# Nanobody design review: an XRE family regulator

The target is an XRE family transcriptional regulator from Bacillota.

Target sequence: MSGVRNEKMYQLRLKMGLSQRQVAEAVGISQSSYAMIEGGHRHPRKEVEKKLADFFGVTVDELFFGRDNHGSRLEEGEPEGGGGGARGSPGD

Starting nanobody, numbered sequentially along the chain: QLQLVESGGGLVQAGGSLRLSCTASGSYTMIGWFRQGPGKEREFVAYINLGSGTTYYADSVKGRFTISRDNAKNTLYLQMNSLKSEDTAVYYCAARLSVSDYVMVWGKGTRVTVSS

Computed backbone of the complex, before any changes:
């Protein structure tokens, strides 16, 4: 039920000294929508993605898909049994 | 080492205008204005992303305040028109050094008092 907080966005906002309401107003969304996005409960539409990235001065990739990289504790543990179905290679 | 020096604050009657300046010594990627009124939390006023050129305004100042920049002088301006008593605050210039740093550098602030 709980999302994983977008740590990059959270830290960017705190380091700028802004409230969630202030960011929401700046990019033209509701405060509750921003809170859901920052909290990892909702992924924003493309338009809002770009506005948030521009507002924080980072790329969309850095903000939403990037290498903050608290990926998983399993960075070393790739799923073991996955060999049979994976074809890797072109077309993926 | 970025330094920010604000000027232009003062006492002005409601309905009047004032222009704030912030001269920066150094490089930054984002720069803007924040303010803190008596007994209130600091709030966003306006700022610009230098990479994209996009400007942002708080709803409370839209249509009355204009942020602009003189690149040759490395100076940021805030033109404040139709001032209201609610605009009374210490205004701070703030800039972010680089995208990878995330650190904000703040000026000392300049006081704006709007009398009604």
């Amino acid at each position: 039920m709980s999302g994983v907080r977008n740590e990059k966005m959270y830290q960017l906002r705190l380091k700028m000294g802004l409230s969630q309401r202030q960011v929401a107003e700046a990019v033209g969304i509701s405060q509750s929508s921003y809170a859901m996005i920052e909290g990892g409960h909702r992924h924003p539409r493309k338009e809002v993605e770009k506005k948030l990235a521009d507002f924080f001065g980072v790329t969309v990739d850095e903000l939403f898909f990037g290498r903050d990289n608290h990926g998983s504790r399993l960075e070393e543990g790739e799923p073991e049994g996955g060999g049979g179905g994976a074809r890797g290679s072109p077309g993926d | 080492q970025l330094q920010l020096v604000e000027s232009g604050g003062g006492l002005v009657q409601a309905g009047g205008s004032l222009r704030l300046s912030c001269t920066a010594s150094g490089s930054y990627t984002m720069i803007g204005w924040f303010r803190q009124g008596p007994g209130k939390e600091r709030e966003f006023v306006a700022y610009i992303n230098l990479g994209s050129g996009t400007t942002y305004y708080a709803d409370s100042v839209k249509g009355r305040f204009t942020i602009s920049r003189d690149n040759a002088k490395n100076t940021l301006y805030l033109q404040m028109n139709s001032l209201k008593s609610e605009d009374t605050a210490v205004y701070y210039c703030a800039a972010r050094l680089s995208v990878s740093d995330y650190v904000m550098v703040w000026g000392k602030g300049t006081r704006v008092t709007v009398s009604s």

All structures and binding changes here come from a computational model's assessment of each variant's interface, not from measurement.

## The edge of CDR2 and the CDR3 loop

The first design, Y47V, is classed as affinity-enhancing in the prediction. Just ahead of CDR2, the binder's Tyr47 lies against target Met16 and Phe55 and hydrogen-bonds to the Phe55 backbone. Valine keeps only the side-by-side contact with Phe55, but CDR1 shifts: Thr29 gains a hydrogen bond to the target's Gly57 backbone, and Met30 trades target Phe56 for Met16. The smaller residue may let the binder seat better. This design becomes the baseline.

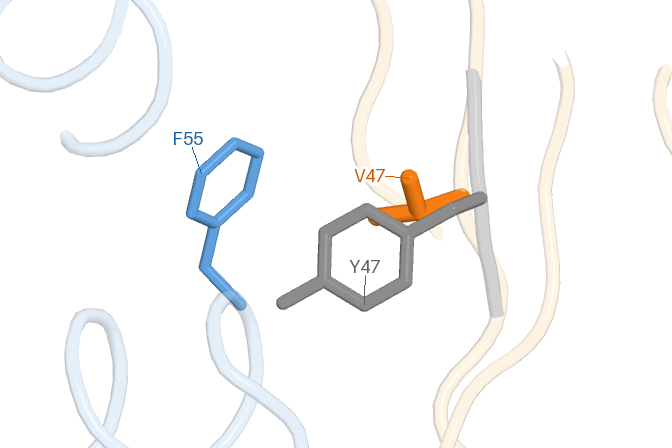
Y47V beside target Phe55, with the old binder overlaid on the new pose, the old side chain gray, the new one orange and the target blue. In every panel, a dashed line is a polar contact in that particular model; the text goes by what most predictions agree on, which may be fewer bonds.

Upon D101W, the complex is predicted to form about as readily. Asp101 in CDR3 has no steady partner, whereas tryptophan reaches target Lys8, Gln11, Leu12 and Asn69. The neighboring binder Tyr102 loses target Leu12, however, so contact may simply be redistributed. The baseline stays.

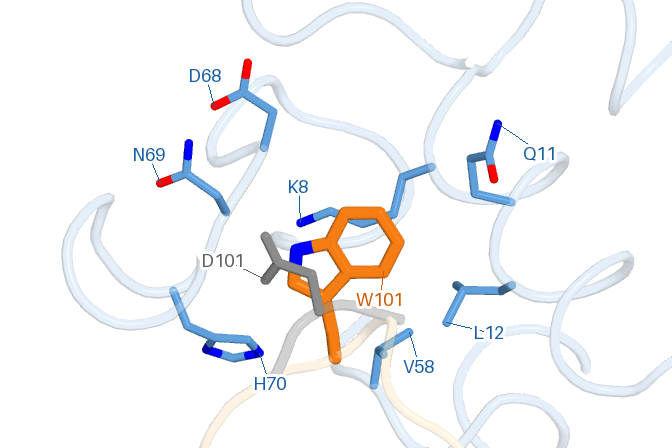
D101W, with the old binder overlaid on the new pose, near target Lys8, Gln11, Leu12 and Asn69.

The verdict on R96F is reduced predicted binding. Near the start of CDR3, Arg96 touches target Leu12 and Gly57 and hydrogen-bonds to the target's Phe56 backbone. Phenylalanine rests on target Leu12, Lys15 and Met16 but cannot donate that bond, and the added nonpolar contact apparently does not repay the loss.

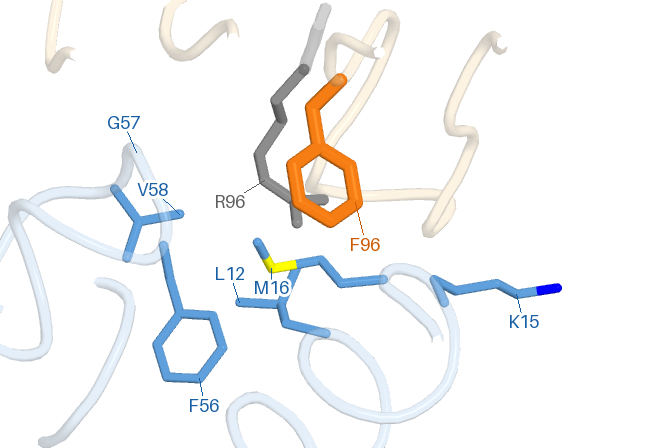
R96F among target Leu12, Lys15, Met16, Phe56 and Gly57.

Pairing N49F with Y102N is classed as strongly affinity-reducing in the model. In the baseline, Asn49 of CDR2 bonds to the target's Asp54 backbone, while Tyr102 covers target Lys8, Gln11 and Leu12. The variant cannot be placed reliably, so its contacts are unknown. Losing a polar anchor and an aromatic surface together could explain the drop, but neither swap can be singled out.

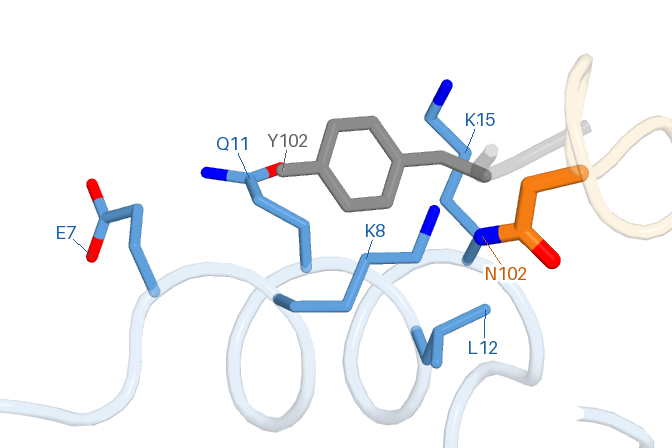
Y102N near target Lys8, Gln11, Leu12 and Lys15.

## Along target residues Asp54 to Gly57

With Y56K, the modelled complex forms about as readily as the baseline. The binder's Tyr56, just past CDR2, lies along target Lys51, Asp54 and Phe55 and hydrogen-bonds to Asp54. Lysine only grazes target Ala26, and binder Ser52 also loses its bond to Asp54. The contacts do not explain why this costs so little. The swap is not kept.

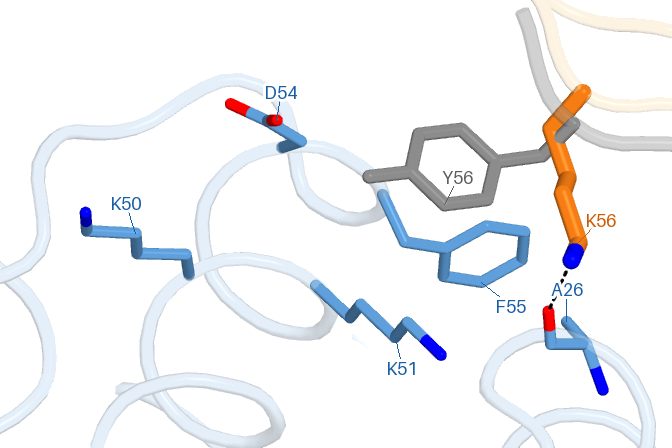
Y56K near target Ala26, Lys51, Asp54 and Phe55.

For R96Y, the computed verdict is reduced binding. Tyrosine retains target Leu12 but gives up the contact with Gly57 and the bond to the target's Phe56 backbone. Its hydroxyl can donate a hydrogen bond in principle, but the rigid ring probably cannot position it as arginine's flexible chain positions its tip.

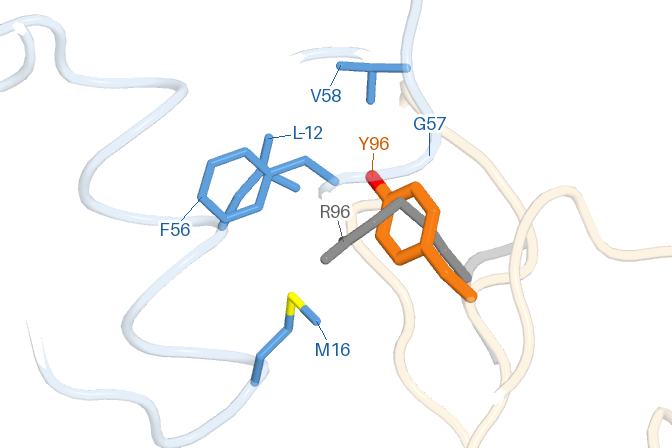
R96Y among target Leu12, Met16, Phe56 and Gly57.

The T54Y design is predicted to be affinity-neutral. Threonine at this CDR2 position only brushes the target's Asp54, and so does tyrosine. The larger side chain seems to find no extra surface to cover, and the baseline keeps threonine.

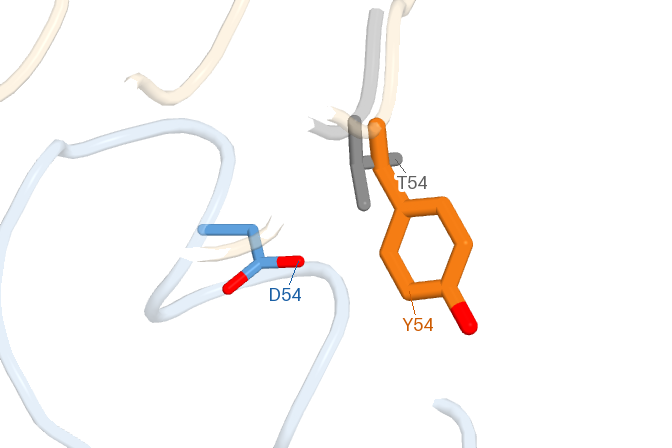
T54Y beside target Asp54.

## Around target Lys15 and Asp54

Upon V103E, the complex is expected to form more readily. Val103 in CDR3 makes no lasting contact, while glutamate forms a salt bridge with Lys15 on a target helix. No other contact changes, which makes the charge pair the likely cause. V103E joins Y47V in the baseline.

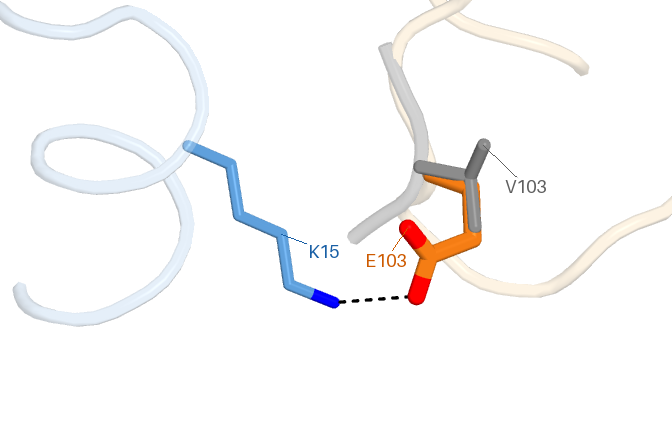
V103E beside target Lys15.

The verdict on N49K is weaker predicted binding. Lysine forms a salt bridge with target Asp54, but asparagine's hydrogen bond to that residue's backbone disappears. Binder Ser52 also loses its bond to Asp54, and Thr29 fits less closely against target Gly57. A compact polar residue appears to be worth more here than a long one of complementary charge.

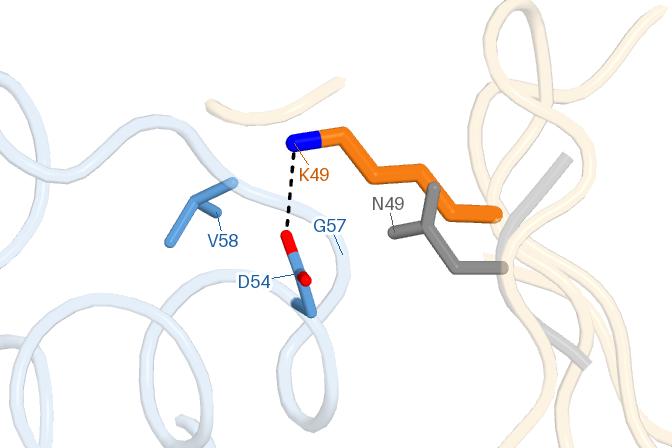
N49K near target Asp54, Gly57 and Val58.

## The patch around target Leu12 and Met16

On the baseline that now carries Glu103, D101W is classed as affinity-neutral by the model. Where aspartate has no stable contact, tryptophan settles against target Lys8, Leu12 and Val58. This time nothing is lost elsewhere, which suggests that covering this spot adds little. Asp101 stays.

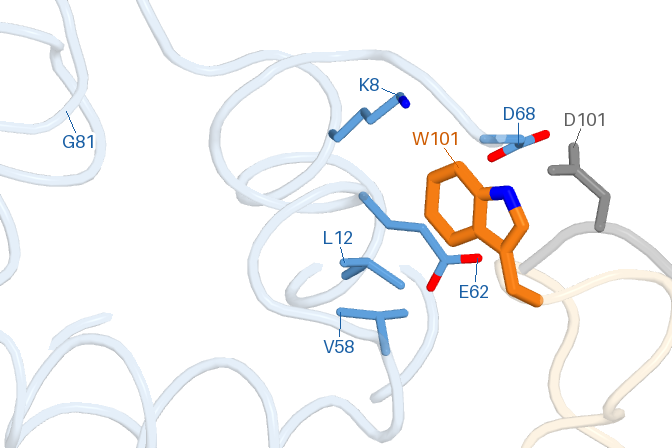
D101W near target Lys8, Leu12 and Val58.

With M104Q, the predicted complex forms far less readily. Both methionine and glutamine at this CDR3 position lie against target Lys15 and Met16, so the partners alone do not account for the drop. The likely difference is chemical: a polar amide is costly to strip of water and bury against methionine and the hydrocarbon stem of lysine.

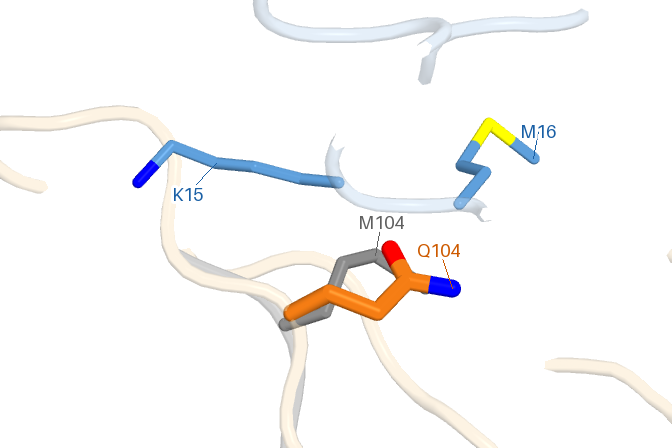
M104Q beside target Lys15 and Met16.

For the reversion V47Y, the modelled verdict is reduced binding. Tyrosine regains target Met16, but binder Met30 leaves Met16 for target Phe56 and Gly57, and Thr29 loses its hold on Gly57. This mirrors the first design and supports the idea that bulk at position 47 keeps CDR1 from its more favorable placement.

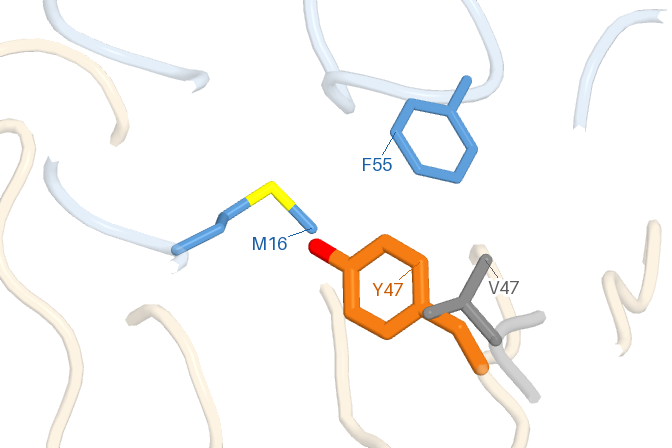
V47Y beside target Met16 and Phe55.

## Target Asp54 and the adjoining backbone

The combination of N49K and D101W is computed to be affinity-reducing. Lys49 touches target Asp54 with neither the backbone bond nor a salt bridge, and Ser52 again loses its bond there. Trp101 finds a different partner, target His70. Given the single swaps, the lysine is the more probable cause.

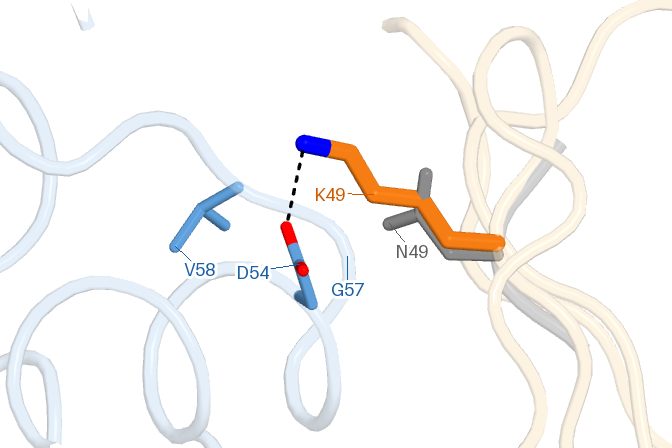
N49K, from the design with D101W, near target Asp54, Gly57 and Val58.

Upon N49D with T54L, the complex is predicted to form far less readily. Asp49 puts a negative charge next to the target's Asp54 and lacks the amide that bonded to its backbone. Binder Ser52 and Tyr56 lose their bonds to Asp54 too, while Leu54 skims it just as threonine does. Repulsion that disrupts this polar cluster is a plausible reading, though neither swap is tested alone.

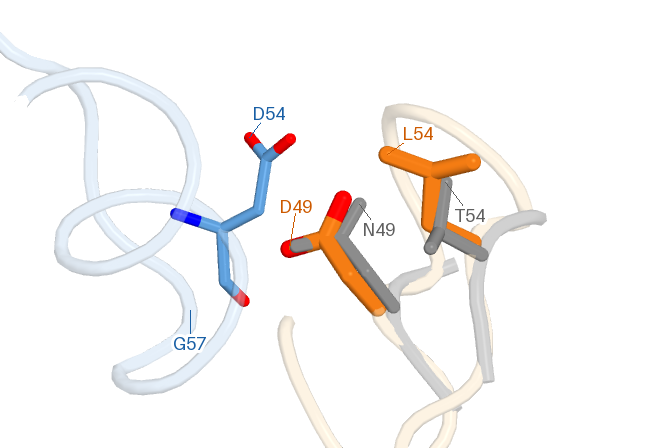
N49D and T54L near target Asp54 and Gly57.

The verdict on R96K is lower predicted affinity. Lysine preserves the positive charge and touches target Gly57, but loses Leu12 and the bond to the target's Phe56 backbone. Taken with the aromatic swaps, this suggests that the site depends on the reach and hydrogen-bonding geometry of arginine's guanidinium group.

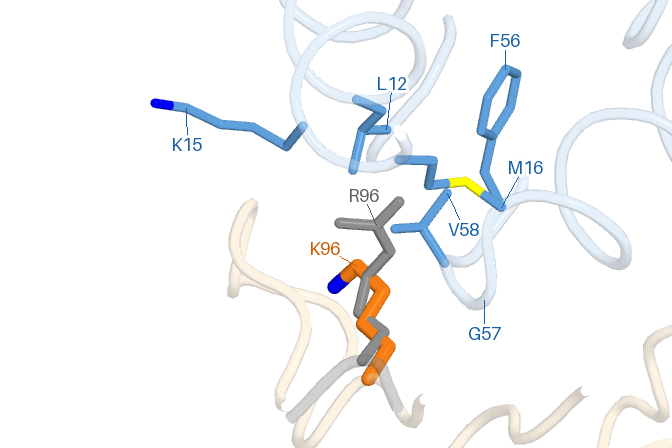
R96K among target Leu12, Met16, Phe56 and Gly57.

## CDR1 and its neighbors across the interface

Combining M30L with Y56F is classed as affinity-enhancing in the prediction. In CDR1, Leu30 keeps methionine's contact with target Met16 and adds Gly57. The binder's new Phe56 gives up tyrosine's hydrogen bond to target Asp54 but still touches Asp54 and Phe55, and extends to Ala26, Val27 and Lys51. Binder Thr54 now bonds to Asp54. Closer nonpolar fit may explain the gain, although the credit cannot be divided. Both swaps enter the baseline.

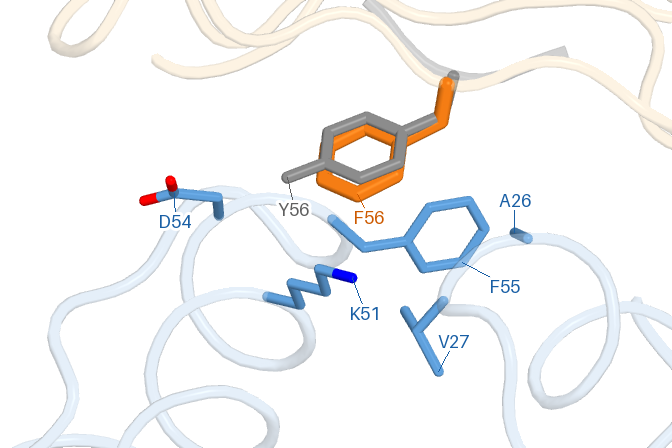
Y56F among target Ala26, Val27, Lys51, Asp54 and Phe55.

With S52K and R96F together, the modelled complex forms much less readily. Lys52 in CDR2 hardly reaches target Asp54, to which serine hydrogen-bonds. Phe96 lies on target Leu12 and Met16 but forfeits arginine's bonds to the target's Phe56 and Gly57 backbone, and the bridge from Glu103 to target Lys15 also breaks. R96F alone is unfavorable on an earlier baseline, so it probably contributes, while the share of S52K is unknown.

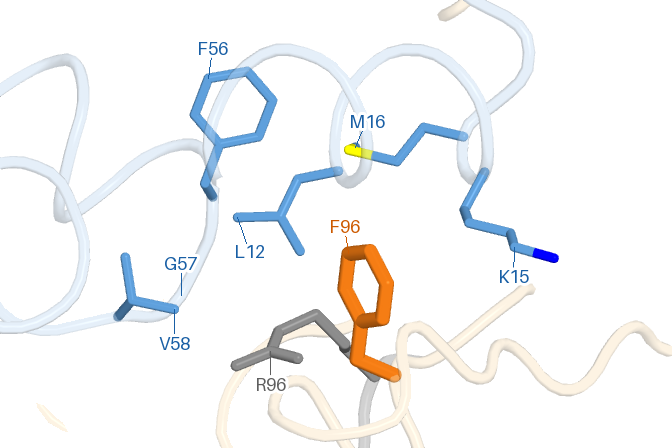
R96F, from the design with S52K, among target Leu12, Lys15, Met16, Phe56 and Gly57.

For T29Y with E103D, the computed verdict is reduced binding. Tyr29 still touches target Gly57 but lacks threonine's bond to its backbone, and binder Leu30 comes away from target Met16. Asp103 maintains the salt bridge to target Lys15. The changes point toward CDR1, though a cost from the shorter acid cannot be excluded.

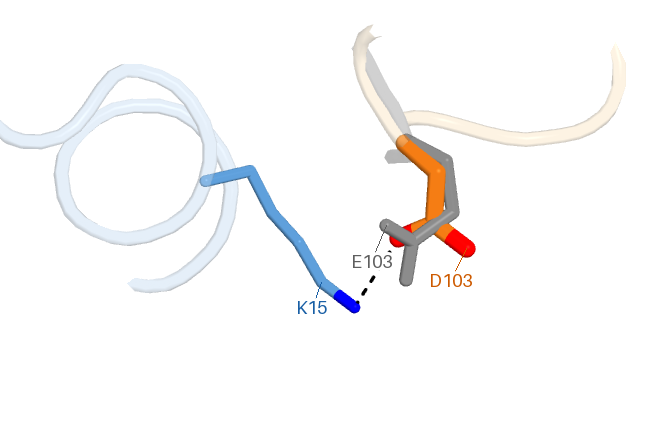
E103D beside target Lys15.

## The interface as a whole

The best design carries M30L, Y47V, Y56F and V103E. Its predicted binding is far better than that of the starting nanobody, and its interface is modelled with confidence.

Final sequence: QLQLVESGGGLVQAGGSLRLSCTASGSYTLIGWFRQGPGKEREFVAVINLGSGTTFYADSVKGRFTISRDNAKNTLYLQMNSLKSEDTAVYYCAARLSVSDYEMVWGKGTRVTVSS

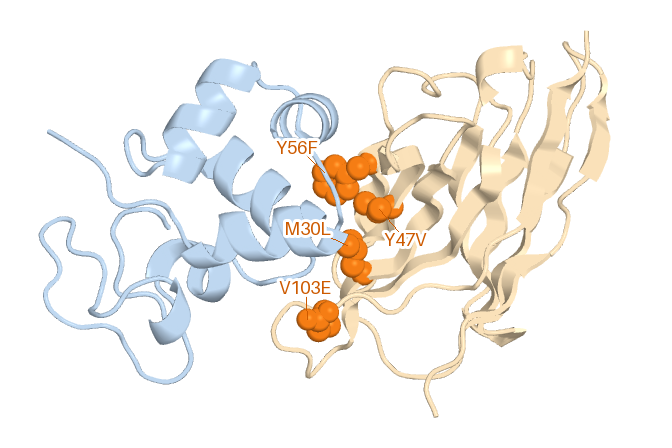
The whole final complex, with the target pale blue, the binder pale orange and the side chains that differ from the start as orange spheres.

The predictions favor a binder that hydrogen-bonds to the end of the target's Asp54 helix and the loop beyond it. On the binder, Asn49 engages the Asp54 backbone, Ser52 and Thr54 also bond to Asp54, Thr29 holds the Gly57 backbone, and Arg96 reaches the backbone of target Phe56 and Gly57.

Around these bonds, they favor well-fitted nonpolar side chains: Leu30 and Met104 on target Met16, a small Val47 on target Phe55, and the binder's Phe56, tested only alongside Leu30, toward target Ala26 and Val27. Binder Tyr102 covers target Lys8, Gln11 and Leu12, and a glutamate at 103 pairs with target Lys15.

They disfavor aromatic residues or lysine at binder position 96, a charge at 49, tyrosine at 47 and a polar amide at 104. Large aromatics at binder positions 54 and 101 bring no predicted benefit, even where they add contact.